# Reading an antibody interface with a DUF2158 protein

Our starting design is an antibody Fv whose heavy chain (HC) and light chain (LC) sit together over loops and neighbouring strands of a DUF2158 domain-containing protein from Acetobacteraceae. Every structure and binding outcome here comes from computation, not experiment.

The target: MAKHKFAVGDRVALLHNSSNINVRPGVYTIVRAMPVTSQGCQYRAKNTMDNHERVFDEVQLREA

The starting design: VH: EVQLLESGPGLVKPSQTLSLTCTVSGGSRSILRYYLSWIRQHPGKGLEWIGYIFGSDNTVYNPSLKSRVAMSVDTSKNQFSLTLSSVTAADTAVYYCARSDPEYLAFDIWGQGTLVTVSS VL: DIQMTQSPSSLSASVGDRVTIACRASQSISIYLNWYQQKPGKAPKLLIYAASNLQSGVPSRFSGSGSGTDFTLTISSVRPEDFATYFCQQTATWLWTFGQGTKVDIK

Here is the predicted structure of the unmutated complex.
């Protein structure tokens, strides 16, 4: 079973991939670790420049 | 103080591959924590963003150049590199390396630029 | 692609004049716009980030405003060292684009 790499409050930077082509790059703050599914670890995160929250796969994120 | 410096040949023949390296000196954070870009400026014209590398291998390239561009990073030398294949005279430009902090995505540090001339 | 259009393409000003430069995005970029100054033979220098934030070390006579599609760079009282070309740049998407530039000549 996959284990969450990031915790609430962590600052992460977005990695470009085919699923986020319309999302602003840059730093996000983790606001929630989502329940682990067969598709892996996901997070709700908020862009540091505005209040928009989005769900990202762990593979799209790195430490900021 | 963080500094970026471009290096590579100033003259490249048509159909060859242009190769440039940017050396990062100073600073306390790994260069993998920044968006590391190449930007070029044709004589008498504006700025054209070529692309970036982020982390060890996450790249985004300007679609106008995508089939000819590759970027890489060498953390042991604190360097990142650009190759542009099959060059023509239209690729003559000053080439800059620059970095952007992921937080505000602005090019806060630029290299001095290096002129690359593509000519027989 | 988000296209950035600057106006005017060039202007002339006397020392002490208020100078304004406009930048228009082809679609909304919220506040994700930066301004750069480039002097002849030199690399660009960051002036303003996120539409209105003054970069450290930049004189307070420079300011930025706007959101959405319409942005302005203002020099409140232009000085001889402000002779340069100014570029806007958006970072709202992964394909970062620059405006074509505005050349400011000092009379």
């Amino acid at each position: 079973m996959a284990k969450h790499k990031f915790a609430v409050g962590d600052r992460v930077a977005l990695l470009h991939n085919s699923s986020n082509i319309n999302v602003r790059p840059g730093v996000y703050t983790i606001v929630r670790a989502m329940p682990v599914t067969s598709q892996g670890c996901q997070y709700r995160a908020k862009n540091t420049m505005d209040n928009h929250e989005r769900v990202f796969d762990e593979v799209q994120l790195r430490e900021a | 103080e963080v500094q970026l410096l471009e290096s590579g040949p100033g003259l490249v023949k048509p159909s060859q591959t242009l190769s440039l390296t940017c050396t990062v000196s100073g600073g306390s954070r790994s260069i993998l924590r920044y968006y590391l870009s190449w930007i070029r400026q044709h004589p008498g014209k504006g700025l054209e963003w070529i692309g970036y590398i982020f982390g060890s291998d996450n790249t985004v390239y300007n679609p106008s150049l995508k089939s000819r561009v590759a970027m890489s990073v060498d953390t042991s030398k604190n360097q990142f590199s650009l190759t542009l294949s099959s060059v023509t005279a239209a690729d003559t430009a000053v080439y800059y390396c620059a970095r952007s902090d992921p937080e505000y995505l602005a090019f806060d540090i630029w290299g001095q630029g290096t002129l690359v001339t593509v000519s027989s | 692609d988000i296209q950035m259009t600057q106006s005017p393409s060039s202007l002339s000003a006397s020392v002490g004049d208020r100078v304004t430069i406009a930048c228009r995005a082809s679609q909304s970029i919220s506040i994700y716009l930066n301004w750069y100054q480039q002097k002849p033979g030199k690399a660009p220098k960051l002036l303003i980030y996120a539409a209105s934030n003054l970069q450290s070390g930049v004189p307070s006579r420079f300011s930025g405003s706007g959101s959405g599609t319409d942005f302005t760079l203002t020099i409140s009282s232009v000085r001889p060292e402000d002779f340069a070309t100014y570029f806007c740049q958006q970072t709202a998407t992964w394909l970062w684009t620059f405006g074509q530039g505005t050349k400011v000549d000092i009379k």

Numbering runs sequentially along each chain, not by an antibody scheme. Binder residues carry HC or LC, and the rest belong to the target.

HC Phe54 rests against Ala13, Leu15 and Arg62, while HC Tyr35 hydrogen-bonds to the backbone of Leu14. HC Glu103 forms a salt bridge with Arg11, and HC Leu105 covers Pro25 and Gly26. LC Tyr32 meets Arg24, Met49 and Asp50, and LC Trp94 lies among Leu14, His16, Ile21 and Pro25. Each mutant is made from, and compared with, the best design so far, which we call the baseline.

## The heavy chain beside Arg62 and His16

Would changing HC Leu32 to Lys give us a better binder? No, the prediction is an equivalent one, and the baseline stays. This CDR-H1 leucine hydrogen-bonds to Arg62 through its backbone, whereas lysine makes no lasting contact. HC Arg33 also ceases to sit near the like-charged Arg62, so relief of repulsion may offset the lost bond.

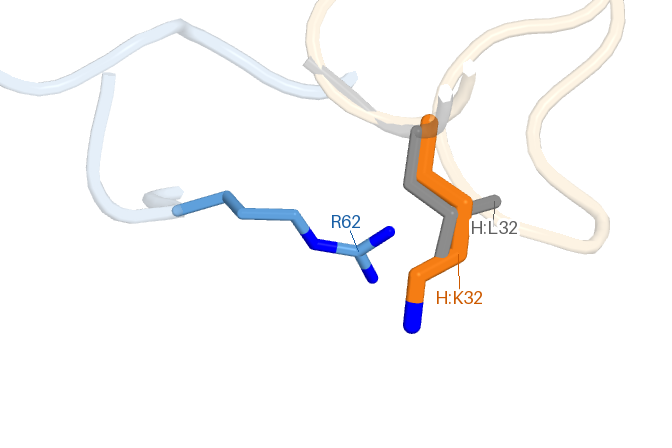
HC Leu32 to Lys beside Arg62, with the old side chain gray, the new one orange and target residues blue. Each close-up shows one of several predicted models, with close polar atoms joined by dashes; the text goes by what most predictions agree on, which may be fewer bonds.

Is the mutant with HC Tyr52 to Thr and LC Trp96 to Ile a poorer binder? No, it is predicted to be better, and both changes enter the baseline. The old rings only graze His16 and Pro25, respectively, and neither replacement keeps a contact. However, HC Tyr35 now settles on Pro25 and Gly26, and the HC Thr59 backbone bonds to His16, although LC Trp94 loses its bond to Val23. Removing bulk may let neighbours fit better, but this pair alone cannot tell us which change matters.

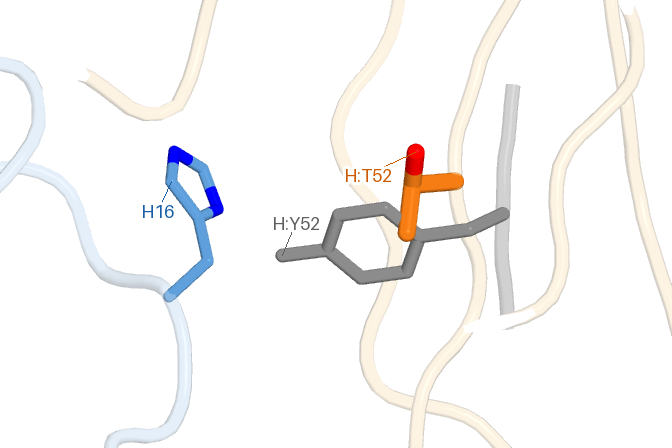
HC Tyr52 to Thr, shown with the target's His16.

## The light chain around Arg24

Should LC Tyr32 to Phe count as a gain in binding? Yes, it gains in the model, and we carry it forward. Removing the hydroxyl costs a hydrogen bond to Asp50, but this CDR-L1 ring still lies against Arg24, Met49 and Asp50. LC Ser30 now bonds to Asp50, the LC Thr91 backbone bonds to Arg24, and HC Tyr104 reaches Met49. The ring seems to be the useful part, since a neighbour can satisfy the aspartate.

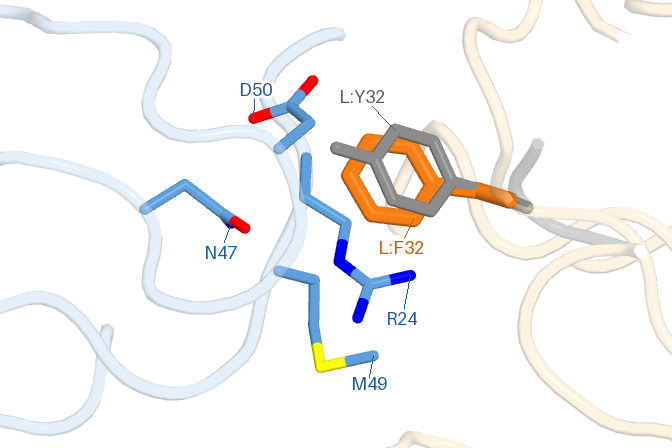
LC Tyr32 to Phe among the target's Arg24, Asn47, Met49 and Asp50.

Would LC Thr91 to Asp with LC Ala92 to Leu hurt binding? No, we expect no real effect, and neither is kept. Aspartate turns a hydrogen bond with Arg24 into a salt bridge, and both CDR-L3 positions retain their backbone bonds to it. Losses elsewhere, including the bond from LC Ser30 to Asp50, may cancel any benefit of pairing the charges.

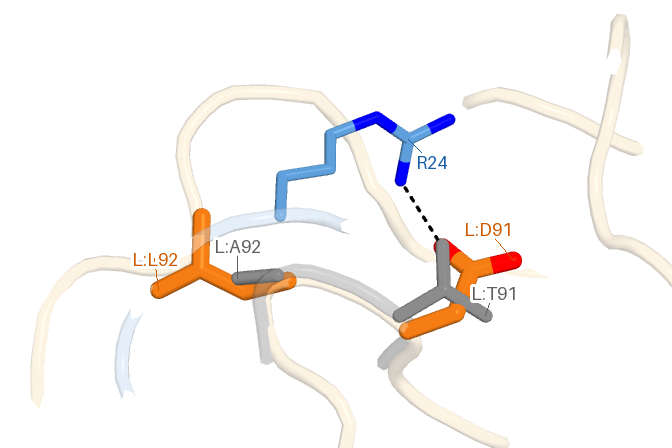
LC Thr91 to Asp and LC Ala92 to Leu beside the target's Arg24.

## Both chains along Ala13 to Gly26

Are HC Tyr35 to Phe and HC Phe54 to Leu together likely to gain or lose affinity? They are predicted to lose it. Without its hydroxyl, HC residue 35 gives up bonds to the Leu14 and Gly26 backbones and moves from Pro25 and Gly26 to Ala13. The leucine keeps Leu15 and adds His16 and a backbone bond to Arg62, but no longer packs against Ala13 or Arg62. Either change could be responsible.

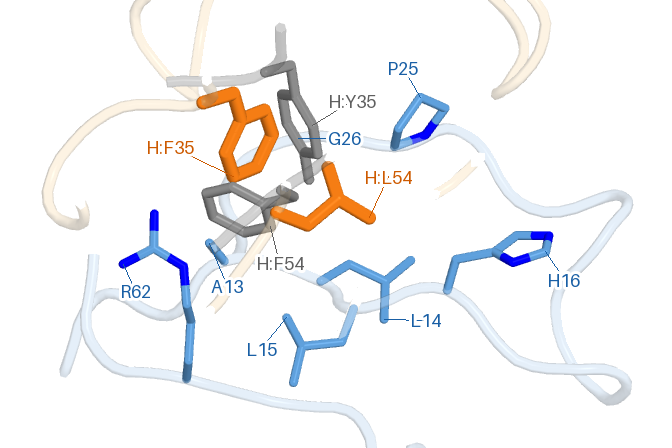
HC Tyr35 to Phe and HC Phe54 to Leu, with the target's Ala13 to His16, Pro25, Gly26 and Arg62.

Would returning HC Thr52 to Tyr improve on the baseline? No, it gives a worse predicted binder. Neither residue holds a contact with the target, yet with tyrosine HC Tyr35 lets go of Gly26 and HC Thr59 loses His16. This isolates a benefit of threonine, probably in leaving room for its neighbours.

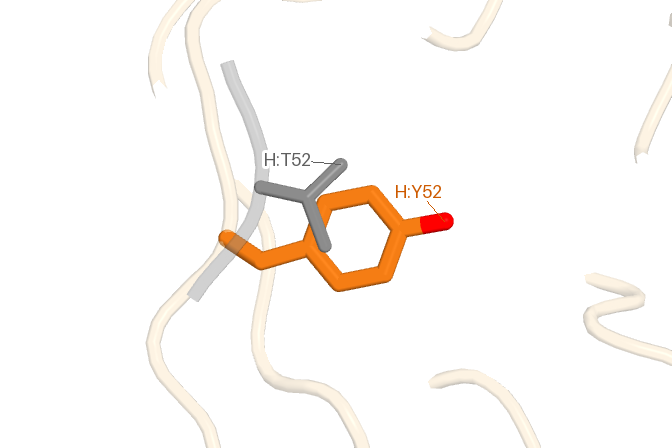
HC Thr52 to Tyr, with no target residue near enough to draw.

Does combining HC Tyr35 to Lys with LC Ala92 to Asp make a poorer binder? Yes, a far poorer one by prediction. In the baseline, the tyrosine engages Leu14, Pro25 and Gly26, and the alanine pairs backbone to backbone with Arg24. The mutant cannot be placed reliably, so its contacts are unknown. Burying either new charge could be costly.

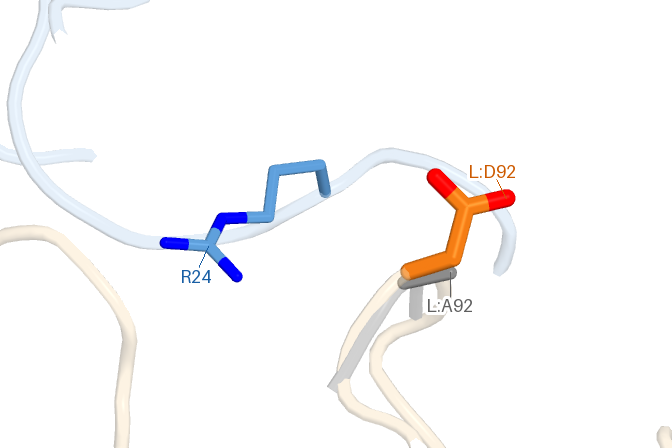
LC Ala92 to Asp near the target's Arg24, with the mutant laid onto the baseline's pose.

Should we consider HC Leu105 to Thr with LC Phe32 to Tyr a gain? No, the pair loses modelled binding. Threonine keeps Arg24 and Pro25 and adds a hydrogen bond to Arg24, but gives up Gly26. The tyrosine and LC Ser30 both lose touch with Asp50. Because the pair undoes an earlier improvement, we cannot judge threonine by itself.

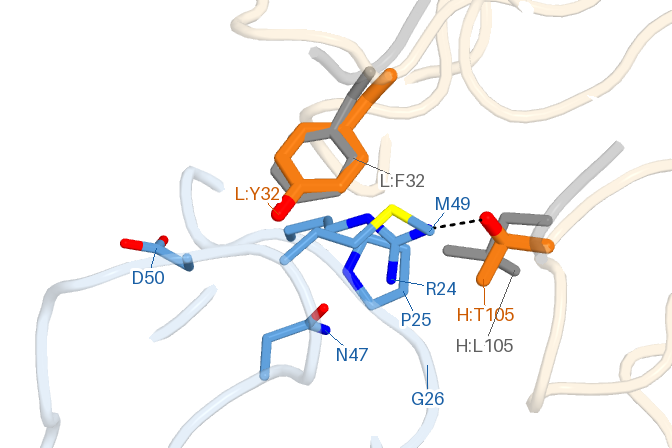
HC Leu105 to Thr and LC Phe32 to Tyr, with the target's Arg24, Pro25, Gly26, Met49 and Asp50.

## CDR-H2 and the light-chain loops

Would HC Gly55 to Tyr with LC Thr93 to Ile weaken the hold on the target? Yes, it is predicted to. Glycine only brushes Arg62, while tyrosine both leans on it and hydrogen-bonds to it. Isoleucine meets Asn22 as threonine does. But HC Phe54 loses Arg62, LC Ser30 loses Asp50, and LC Trp94 loses its backbone bond to Ile21. The new contacts may come at the expense of better ones.

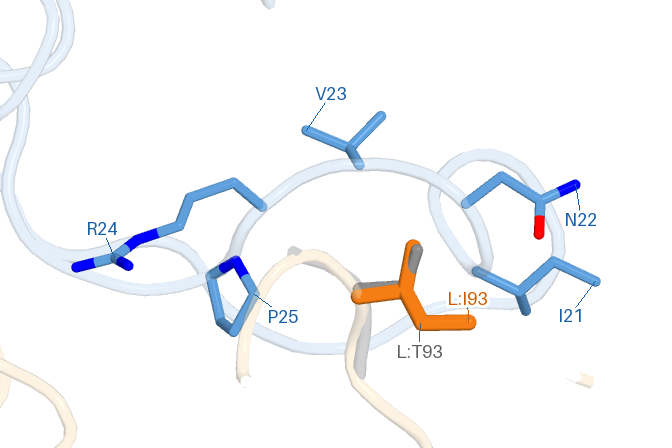
LC Thr93 to Ile along the target's Ile21 to Pro25.

Which way should affinity move with HC Phe54 to Leu and LC Trp94 to Ser? It is predicted to fall steeply. The leucine trades packing against Ala13, Leu15 and Arg62 for His16 and a backbone bond to Arg62. Serine stays near His16, Ile21 and Pro25 but loses the tryptophan's reach to Leu14, Leu15 and Asn20. With two rings removed together, we cannot apportion the loss.

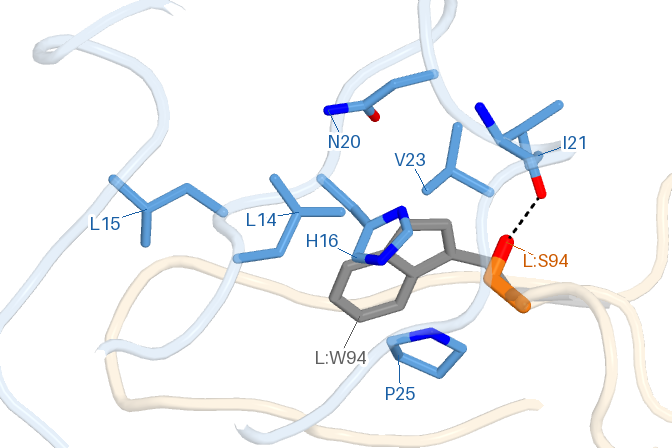
LC Trp94 to Ser, with the target's Leu14, Leu15, His16, Asn20, Ile21 and Pro25.

Would LC Trp94 to Ser alone give us a better binder? No, the computed result is far worse. Serine bonds to His16 and holds on to Ile21, but contact with Leu14, Leu15, Asn20 and Pro25 disappears. Tryptophan offers a broad nonpolar face along with a hydrogen-bond donor, and a small hydroxyl side chain apparently cannot span this loop in its place.

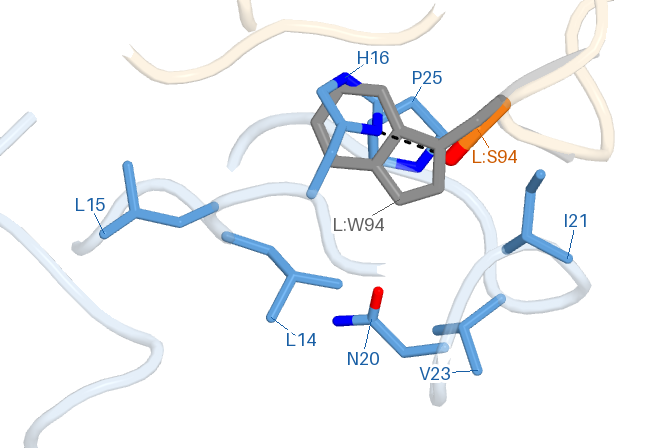
LC Trp94 to Ser amid target residues including Leu14, His16, Ile21 and Pro25.

Is the LC Phe32 to Leu mutant poorer than the baseline? Yes, its predicted binding is much poorer. Leucine still touches Arg24 and Met49 but misses Asp50, and the bonds from LC Ser30 to Asp50 and LC Thr91 to Arg24 vanish. Being hydrophobic seems insufficient here, and the flat ring may organize the polar contacts around it.

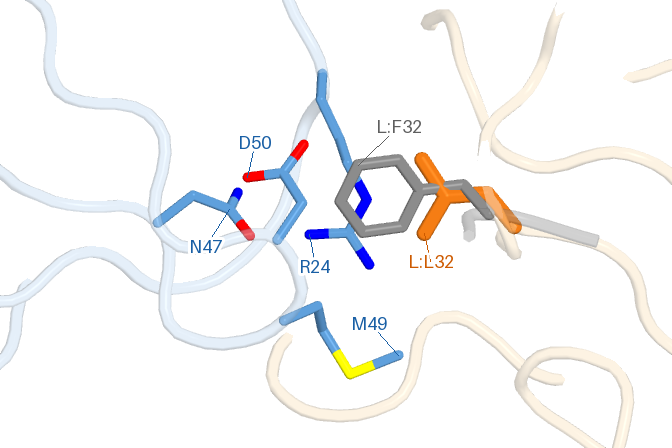
LC Phe32 to Leu beside the target's Arg24, Asn47, Met49 and Asp50.

Does HC Gly55 to Phe qualify as a gain? No, it loses binding in the model. The ring rests on Arg62, which glycine hardly reaches, while LC Ser30 loses its bond to Asp50. The local contacts do not explain the loss. Both mutants with a ring here fare worse, so CDR-H2 may need glycine's small size or backbone freedom.

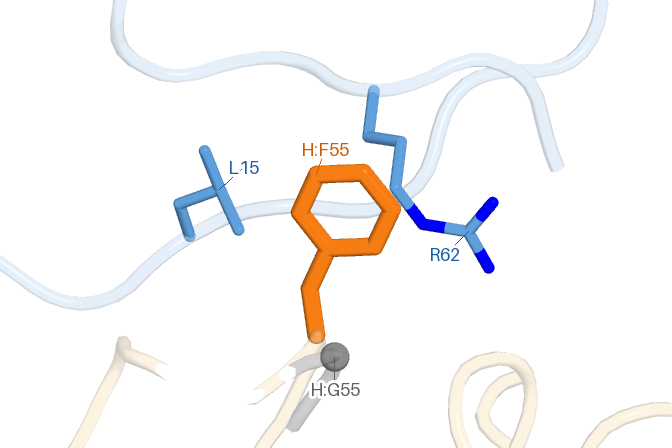
HC Gly55 to Phe near the target's Leu15 and Arg62.

## CDR-H3 and the surface from His16 to Val27

Would HC Leu105 to Phe hurt binding? No, it is predicted to help, and it joins the baseline. Leucine touches Arg24, Pro25 and Gly26, whereas phenylalanine touches only Pro25, and HC Pro102 loses its backbone bond to Val27. These contacts do not account for the gain, though aromatic faces often stack well against proline.

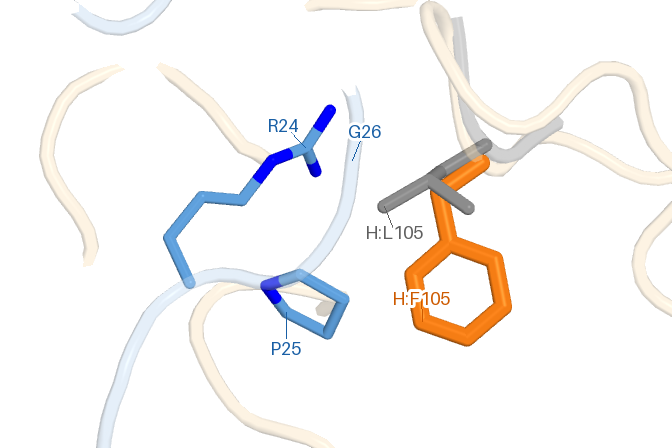
HC Leu105 to Phe beside the target's Arg24, Pro25 and Gly26.

On this baseline, is LC Trp94 to Ser likely to gain or lose affinity? We expect a large loss. The tryptophan still spans Leu14, Leu15, His16, Ile21 and Pro25 and bonds to Asn20, while the serine mutant has no dependable placement. The new CDR-H3 ring apparently cannot compensate.

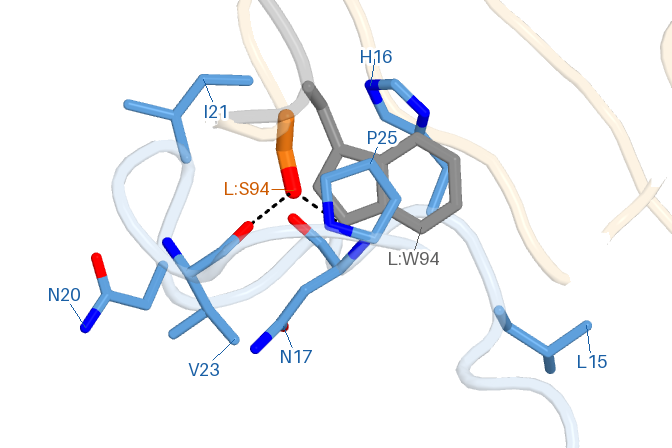
LC Trp94 to Ser, with the target's Leu15, His16, Asn17, Asn20, Ile21 and Pro25.

Would choosing HC Pro102 to Lys give us a better binder? No, a far worse one is predicted. Proline only skims Gly26 and Val27, while lysine lies against Val27 and restores the backbone bond. Yet HC Tyr35 loses Pro25, HC Glu103 loses Val27, and LC Ser30 loses Asp50. Proline's rigidity may shape CDR-H3, and a positive charge may also be unwelcome.

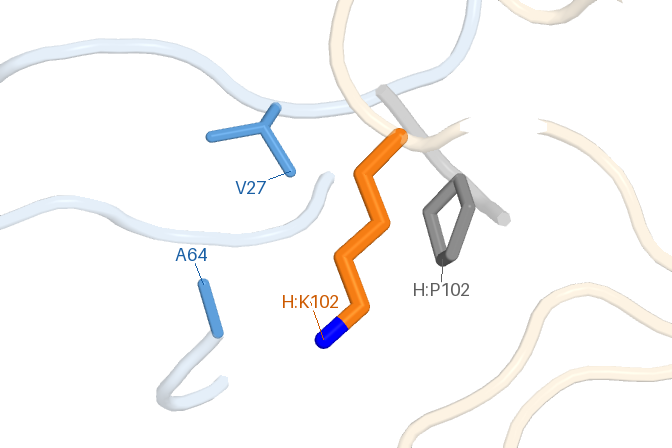
HC Pro102 to Lys near the target's Val27 and Ala64.

With HC Phe105 in place, does HC Thr52 to Tyr make a poorer binder? Yes, and this time the computed drop is large. Tyrosine adds only a glancing touch on His16, while HC Tyr35 loses Pro25 and its bond to Gly26, and HC Asn58 stops packing against His16. Again, bulk here seems to disturb the neighbours.

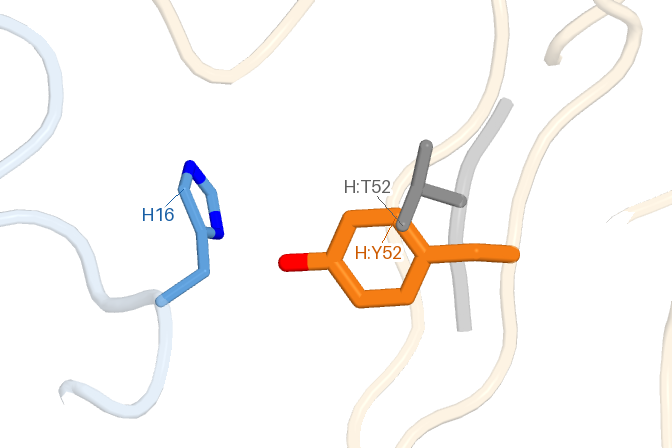
HC Thr52 to Tyr beside the target's His16.

Should HC Phe105 to Lys be considered a gain? No, predicted binding falls sharply. The ring on Pro25 is gone, and no trustworthy bound arrangement emerges. A flexible cation plausibly suits neither the nonpolar proline nor the nearby Arg24.

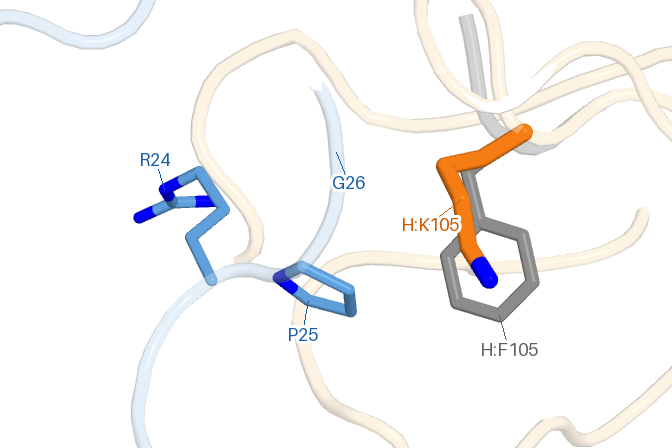
HC Phe105 to Lys, with the target's Arg24, Pro25 and Gly26.

## The whole interface

The best design carries HC Tyr52 to Thr, HC Leu105 to Phe, LC Tyr32 to Phe and LC Trp96 to Ile. It is predicted to bind far better than the starting design, with a confidently modelled interface.

Its sequence: VH: EVQLLESGPGLVKPSQTLSLTCTVSGGSRSILRYYLSWIRQHPGKGLEWIGTIFGSDNTVYNPSLKSRVAMSVDTSKNQFSLTLSSVTAADTAVYYCARSDPEYFAFDIWGQGTLVTVSS VL: DIQMTQSPSSLSASVGDRVTIACRASQSISIFLNWYQQKPGKAPKLLIYAASNLQSGVPSRFSGSGSGTDFTLTISSVRPEDFATYFCQQTATWLITFGQGTKVDIK

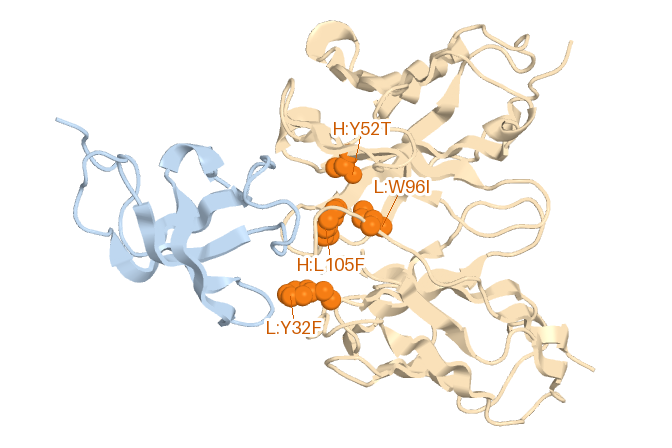
The final complex, with the target pale blue, the binder pale orange and side chains that differ from the start as orange spheres.

So what does this target want? The predictions favor aromatic side chains against its loops: tryptophan at LC 94 across Leu14, His16, Ile21 and Pro25, phenylalanine at LC 32 against Arg24, Met49 and Asp50, and phenylalanine at HC 105 on Pro25. They also support keeping HC Tyr35 and HC Phe54, though these are changed only in pairs, as is LC 96. Around the rings, the favored design bonds LC Ser30 to Asp50, LC Thr91 to Arg24, HC Thr59 to His16 and HC Glu103 to Arg11.

Where direct contact is slight, the predictions prefer compact residues: HC Thr52, HC Gly55 and HC Pro102. They argue against bulky rings at HC 52 or HC 55, lysine at HC 102 or HC 105, and smaller, nonaromatic side chains at LC 32 or LC 94. An added contact or salt bridge shows no predicted benefit by itself, so check what each change does to its neighbours.